The target, an ArsR-family transcriptional regulator from Actinomycetes: MPLNHVQRPLYEVKANLFKGLAHPYRIRILELLAGAAEVSVTDLQAETGLEASHLSQHLAVLRRHRLVESERRASHVFYRLADRRTAELLSVARSLLLSMLEGDGGRLAQAQTLPQIPDGPATVDTAATTSEPAS

The starting design, a 69-residue minibinder: HLSKKERRAMLKELDEIYEKYPAEYEEVVDEFYDNDGFPSDDGNYSEEETEAFEILLYKKMKKRIRELQ

In silico complex, binder last:
């Protein structure tokens, strides 16, 4: 029986989509494609430094997950994002990561650089104290 | 069954084939995934699976190139 007639919960489909993203070089490829309308396979290989077997394997995974599309033009192959919303997803992921890293490293750097708060009264302390008041 | 030296030589030749015949290479890769379903669909491949893929791809590309000539 075709699996298409069995209910596939969207969270399974979504999890499978994220499997397509779950490799550093696949993320790098998608970033390169997000920064251009299209990129040739030759340029992708140059930019990633991957051997042909590894690059082609990652591209096949991305195609199978419908994250990218390819187009043959004469003796050249070009890749593009299948949907530009993948670029938005990567941008949100970057923002989330930067926020987490900034929380760890940036606040530590700020604390070391500005131990005496130029914003005056550690306004964050006041917010945290307010959020804790006994009812 | 390949030695490390044999595999390295094969991979170098695959790089040259990819540069010269990228569209044909991609077609062979797509045929592999469409027909054999190997490696896994989550893209997490063991070294053994990757080597098996490389060997099969190499054989298919050599055949495909002969057919183009």
């Amino acid at each position: 029986m075709p699996l298409n007639h069995v209910q596939r919960p969207l969270y399974e489909v979504k999890a499978n989509l994220f499997k397509g993203l779950a490799h550093p070089y696949r993320i790098r490829i998608l970033e390169l494609l997000a920064g251009a309308a299209e990129v040739s396979v030759t340029d992708l290989q140059a930019e990633t430094g991957l051997e042909a077997s590894h690059l082609s394997q990652h591209l096949a995974v991305l195609r199978r997950h419908r994250l990218v599309e390819s187009e043959r033009r004469a003796s050249h192959v070009f890749y593009r994002l299948a949907d530009r919303r993948t670029a938005e997803l990567l941008s949100v992921a970057r923002s989330l990561l930067l926020s987490m890293l900034e929380g760890d490293g940036g606040r530590l750097a700020q604390a070391q650089t500005l131990p005496q708060i130029p914003d005056g009264p550690a306004t964050v302390d006041t917010a945290a104290t307010t959020s804790e008041p006994a009812s | 069954h390949l030695s490390k030296k044999e595999r390295r030589a094969m991979l170098k030749e695959l790089d040259e084939i990819y540069e010269k015949y990228p569209a044909e290479y991609e077609e062979v890769v797509d045929e592999f995934y469409d027909n054999d379903g190997f490696p896994s669909d989550d893209g997490n491949y063991s070294e053994e699976e990757t080597e098996a893929f490389e060997i099969l791809l190499y054989k298919k590309m050599k055949k495909r190139i002969r057919e183009l000539q």

The site centers on the target's helix from Ala52 to His65, together with Val41 and the strand residues Arg72, Val77 and Tyr79. The binder meets it with three helices and a loop, its second helix supplying much of the contact. All structures and binding outcomes here are computational estimates, and none has been measured. Each step makes one or two swaps in the parent, the best binder so far.

## Step 1: Tyr33→Gln and Phe53→Leu

The binder's Tyr33, in helix 2, rests on target Ala60, and its Phe53, in helix 3, on target Gln57. Predicted affinity holds level, and the parent stays. Gln33 keeps the Ala60 contact and hydrogen-bonds to target Arg64, while Leu53 only grazes Gln57, so a gain may offset a loss.

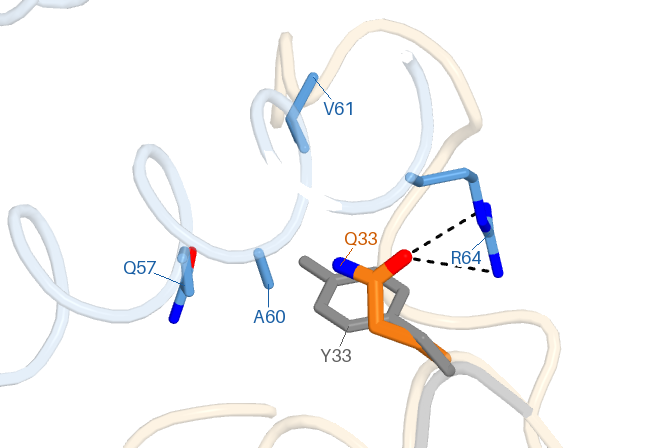
Tyr33→Gln near target Ala60 and Arg64, with the old side chain gray, the new one orange and target residues blue. The close-ups each come from a single predicted structure, whose polar contacts are dashed; the discussion ignores those that don't recur across predictions.

## Step 2: Ala23→Val and Asp42→Phe

Ala23, in helix 2, lies against target Arg72, and the binder loop's Asp42 against target Lys19. The pair is computed to be unfavorable. The binder cannot be placed reliably, and neither swap can be singled out.

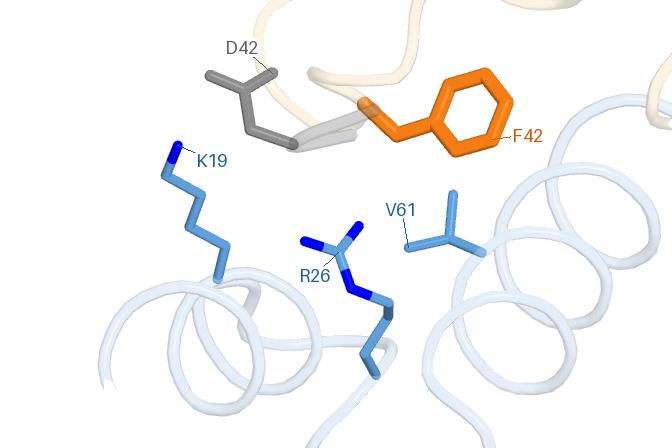
Asp42→Phe, laid onto the parent's pose, near target Lys19, Arg26 and Val61.

## Step 3: Gly43→Lys

Gly43, in the loop, just brushes target Arg26 and Val61. The modelled interface is about as good as before, so the swap is not kept. Lys43 finds no lasting partner, and binder Glu54 loses its hydrogen bond to target Ser53, apparently at little cost.

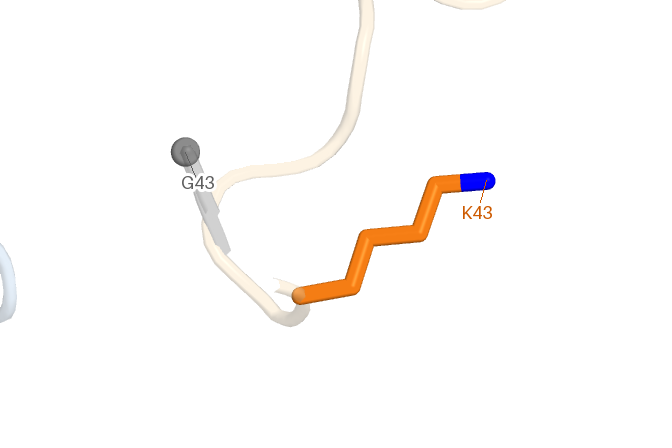
Gly43→Lys, with the parent overlaid and no target residue close enough to draw.

## Step 4: Asp42→Met

Asp42, which touches target Lys19, now changes alone. Predicted affinity falls, and no dependable pose emerges. An acid may suit the nearby lysine better than an uncharged side chain does.

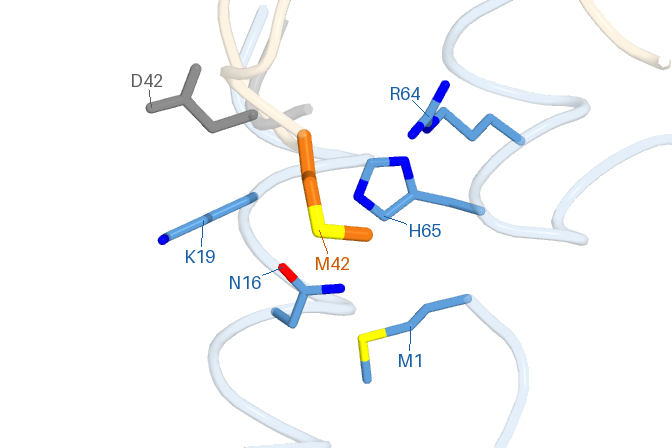
Asp42→Met with target Asn16, Lys19, Arg64 and His65.

## Step 5: Tyr18→Asp and Asp41→Arg

Tyr18, in helix 1, covers target Val41, Ala52 and Ser56, while the loop's Asp41 skims target His65. The modelled interface deteriorates sharply, leaving the binder's position uncertain. Replacing a broad ring with a charge on a largely nonpolar patch could explain this, as could the loop's charge reversal.

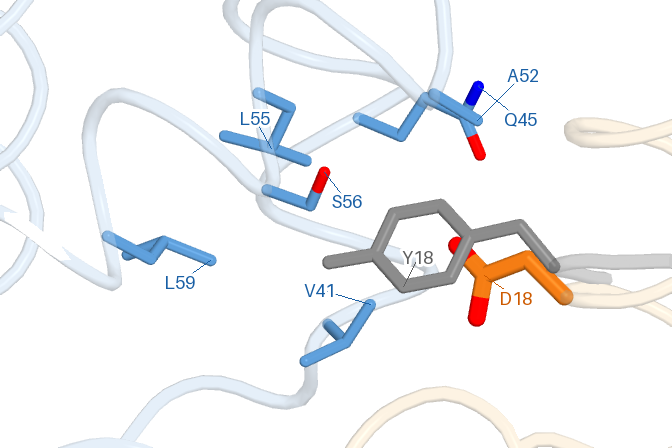
Tyr18→Asp, laid onto the parent's pose, near target Val41, Ala52 and Ser56.

## Step 6: Asp15→Asn

Asp15, in helix 1, hydrogen-bonds to the backbone of target Ala52. The swap is predicted to strengthen binding, and this variant becomes the parent. Asn15 makes the same bond, so contacts alone do not explain the gain. A neutral amide may sit more comfortably near target Glu51.

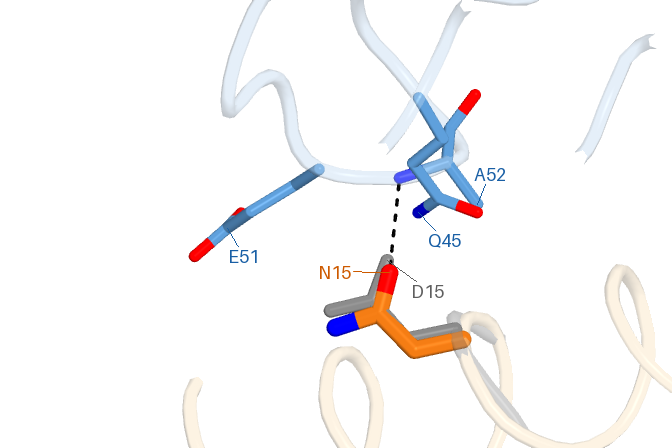
Asp15→Asn beside target Gln45, Glu51 and Ala52.

## Step 7: Asp42→Phe

In this parent, Asp42 touches target Lys19 and has a backbone hydrogen bond to target Arg26. Phenylalanine is predicted to diminish binding. It keeps that bond and lies against target His54, Gln57 and His58, but binder Gly43 loses its own bond to Arg26, and binder Glu54 its packing against target Ser53. Those losses may outweigh the ring's new contacts.

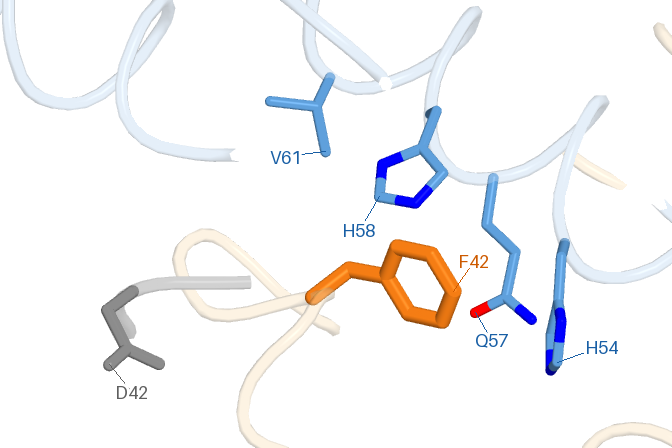
Asp42→Phe, with the parent overlaid, near target His54, Gln57 and His58.

## Step 8: Asp41→Asn and Asp42→Met

Both aspartates touch target Lys19, Asp41 through a salt bridge. Predicted affinity falls steeply, with no trustworthy pose. Methionine alone cost less in an earlier parent, which hints that losing the salt bridge adds to the damage.

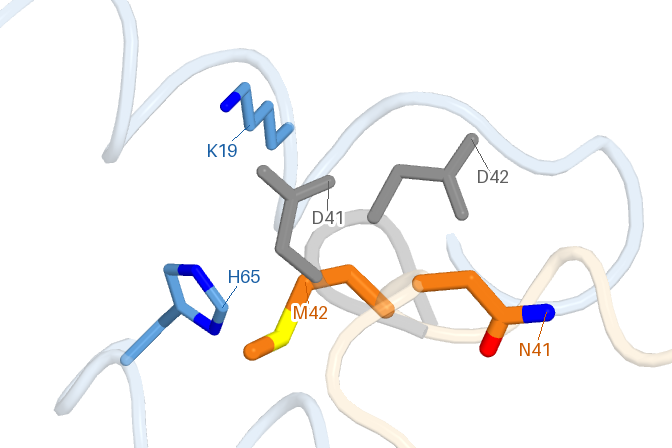
Asp41→Asn and Asp42→Met, laid onto the parent's pose, near target Lys19 and His65.

## Step 9: Asn15→Leu and Gly43→Gln

Asn15 hydrogen-bonds to the backbone of target Ala52, and Gly43 has a backbone bond to target Arg26. Together the swaps are computed to be strongly unfavorable, and the pose is unresolved. Leucine's side chain cannot hydrogen-bond, and position 43 tolerated lysine, making Leu15 the likelier, though unproven, cause.

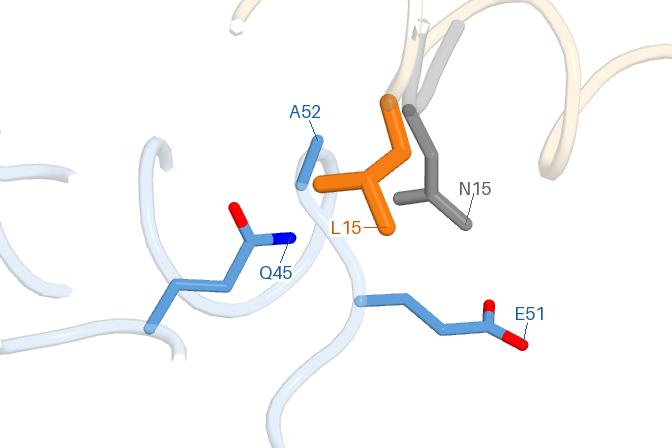
Asn15→Leu, laid onto the parent's pose, beside target Gln45, Glu51 and Ala52.

## Step 10: Asp41→Trp and Phe53→Glu

Asp41 pairs with target Lys19, while Phe53 leans on target Ser53 and Gln57. These swaps are predicted to weaken binding greatly. Without a reliable pose, the cause could be the missing salt bridge, a charge replacing nonpolar packing, or both.

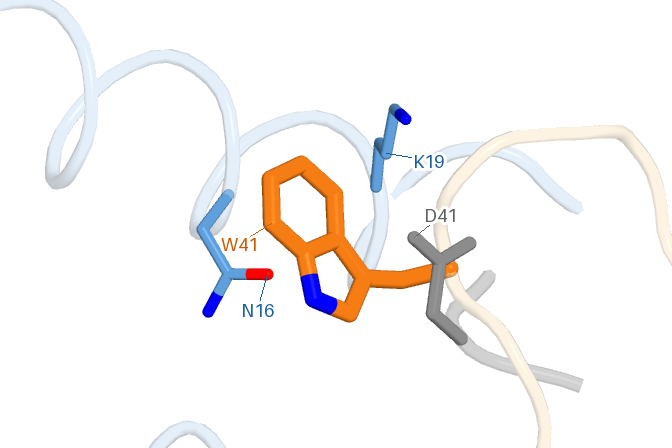
Asp41→Trp with target Asn16 and Lys19.

## Step 11: Ala23→Leu

Ala23 sets its small side chain against target Arg72. The modelled interface deteriorates badly, and the binder has no convincing placement. There is probably little room here, which would also fit the result with valine in step 2.

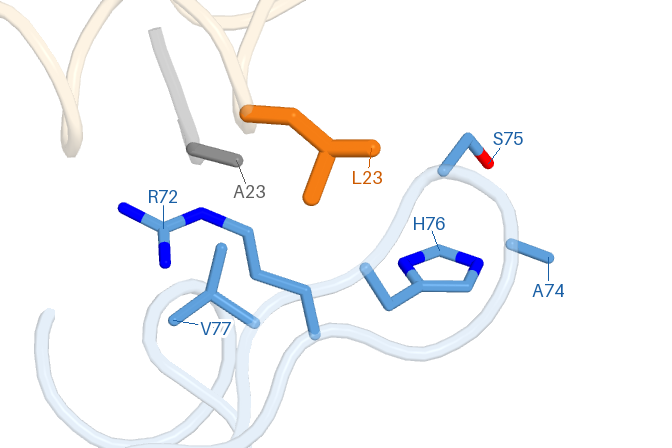
Ala23→Leu near target Arg72, Ser75 and Val77.

## Step 12: Tyr25→Leu

Tyr25, in helix 2, presses on target Ala52 and Ser56. Predicted affinity rises, and Leu25 is carried forward. Leucine hardly reaches Ser56, but binder Pro22, Val29 and Leu57 now meet target His76, Ser56 and Ser53, respectively. The smaller side chain may let the helices settle closer, outweighing the hydrogen bonds lost by binder Gly43 and Glu54.

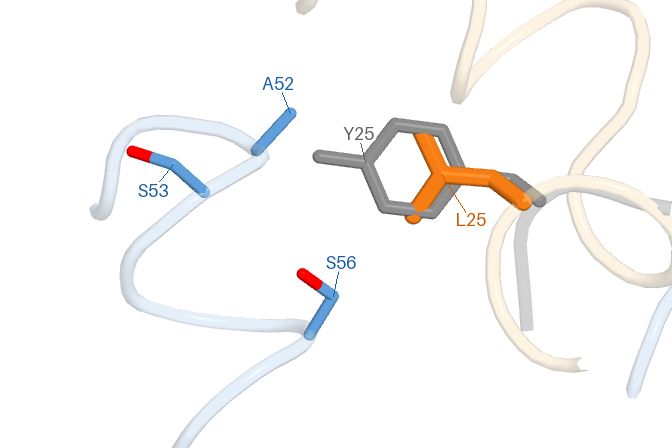
Tyr25→Leu beside target Ala52, Ser53 and Ser56.

## Step 13: Phe32→Met and Gly43→Glu

Phe32, in helix 2, has no stable target contact, and Gly43 only skims target Arg26 and Val61. The pair is computed to be favorable, and both swaps join the parent. Neither new residue holds a steady contact, and some others disappear, including binder Asp42's bond to Arg26. The contacts leave this gain unexplained.

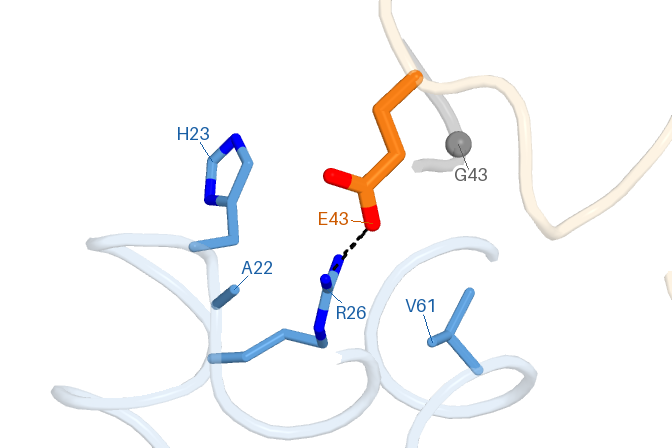
Gly43→Glu, with the parent overlaid, near target His23, Arg26 and Val61.

## Step 14: Ser40→Trp and Asp42→Phe

In the loop, Ser40 grazes target Val61 and Arg64, and Asp42 now lacks a consistent partner. The modelled interface improves, giving a new parent. Trp40 spreads over target Val61, Arg64 and His65, and Phe42 over target Gln57, His58 and Val61, plausibly burying the valine between them. Phe42 was unfavorable earlier, so either Trp40 supplies the gain or the altered surroundings now suit phenylalanine.

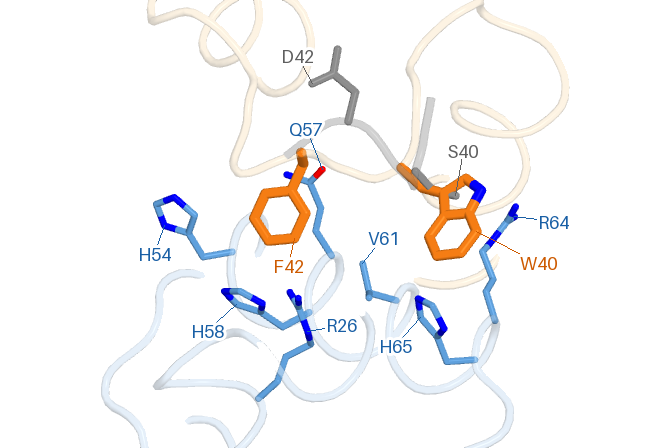
Ser40→Trp and Asp42→Phe, with the parent overlaid, along target Gln57, His58, Val61, Arg64 and His65.

## Step 15: Val29→Lys

Val29, in helix 2, lightly touches target Ser56, Gln57 and Ala60. Lysine is predicted to diminish binding severely, and no clear pose remains. A long, charged side chain probably cannot fit between the two helices.

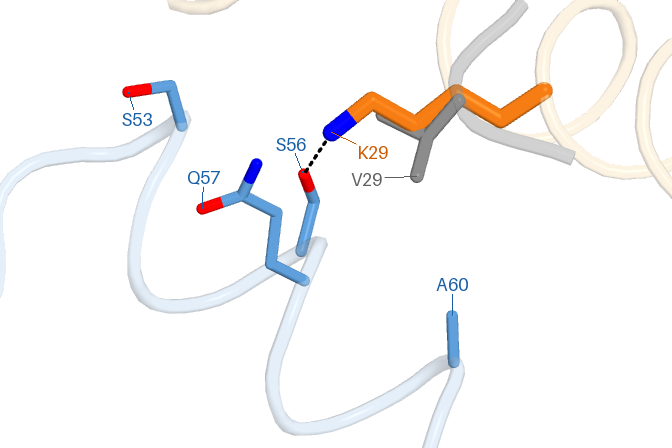
Val29→Lys near target Ser56, Gln57 and Ala60.

## Step 16: Phe42→Tyr

Phe42 nestles against target Gln57, His58 and Val61, and the swap adds a hydroxyl. Predicted affinity falls sharply. The binder shifts, Tyr42 has no steady contact, and binder Asp30 loses its backbone hydrogen bond to target Arg64. The hydroxyl may lack room or a polar partner.

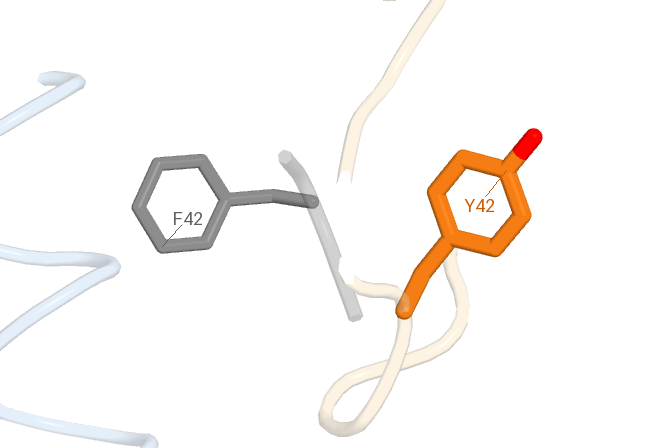
Phe42→Tyr, with the parent overlaid and no target residue near enough to show.

## Step 17: Glu26→Asp and Val29→Glu

Glu26, in helix 2, forms a salt bridge with target Arg63 and a hydrogen bond with target Tyr79, while Val29 brushes the target's helix. The combination is computed to be highly unfavorable, with no credible pose. Aspartate may be too short to reach both partners, and position 29 may again reject a charge.

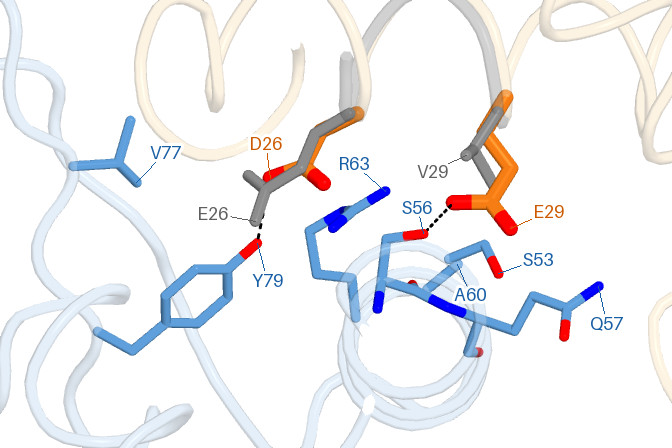
Glu26→Asp and Val29→Glu with target Ser56, Ala60, Arg63 and Tyr79.

## Step 18: Met32→Ile

Met32 makes no lasting contact with the target. Predicted affinity is essentially unchanged, and the parent keeps methionine. Ile32 also stays clear of the target, which probably explains the tolerance, although binder Asn15 gains a hydrogen bond to target Gln45.

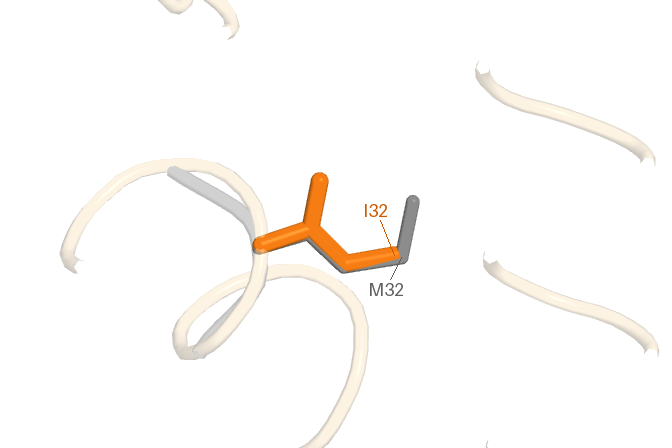
Met32→Ile, with no target residue within drawing range.

## Step 19: Tyr18→Val

Tyr18 spans target Val41, Ala52, Leu55 and Ser56. Valine is predicted to weaken binding drastically, leaving the pose in doubt. Together with step 5, this suggests that the patch needs a large side chain, and that being nonpolar is not enough.

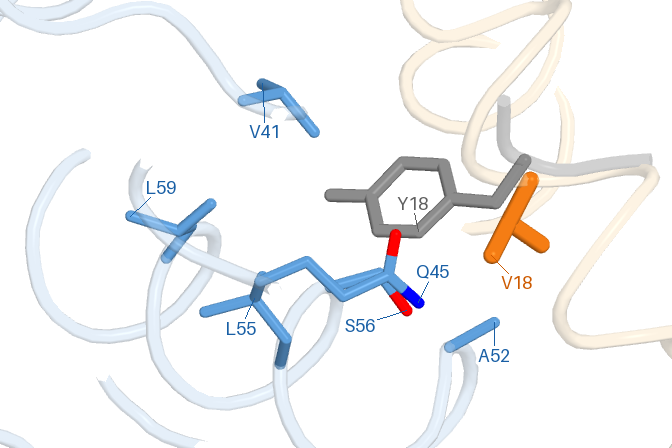
Tyr18→Val, laid onto the parent's pose, near target Val41, Ala52, Leu55 and Ser56.

## What the predictions favor

The best design overall comes from step 14: HLSKKERRAMLKELNEIYEKYPAELEEVVDEMYDNDGFPWDFENYSEEETEAFEILLYKKMKKRIRELQ

It carries Asp15→Asn, Tyr25→Leu, Phe32→Met, Ser40→Trp, Asp42→Phe and Gly43→Glu. Its interface is confidently modelled, and it ranks far above the start in predicted binding.

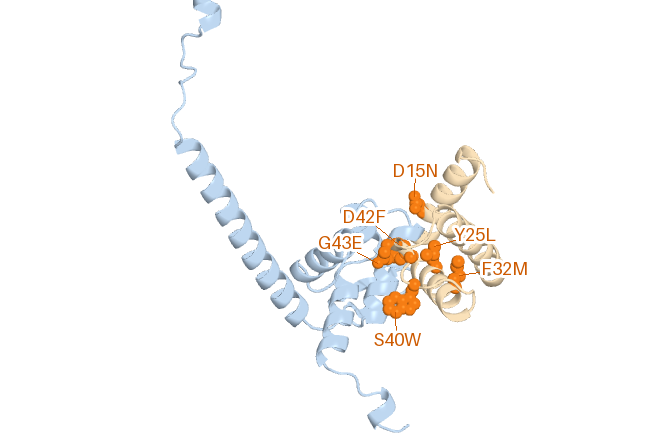
The final complex, with the target pale blue, the binder pale orange and the changed side chains as orange spheres.

The predictions favor aromatic packing at both ends of the target's helix: binder Tyr18 over target Val41, Ala52 and Leu55, and binder Trp40 and Phe42, supported only as a pair, around target Val61. Between them, binder Tyr33 and Phe53 meet target Gln57, although they tolerated joint replacement.

Acidic side chains match the target's arginines in the final model. Binder Glu24 pairs with Arg72, Glu26 and Asp30 with Arg63, Asp30 and Asp34 with Arg64, and Glu43 with Arg26, though no step isolates these bridges.

Elsewhere on the binder, the models prefer a neutral hydrogen-bonding amide at 15, alanine at 23, leucine over tyrosine at 25 and a compact nonpolar residue at 29. They disfavor shrinking Tyr18, enlarging Ala23, placing a charge at 29 and adding a hydroxyl to Phe42.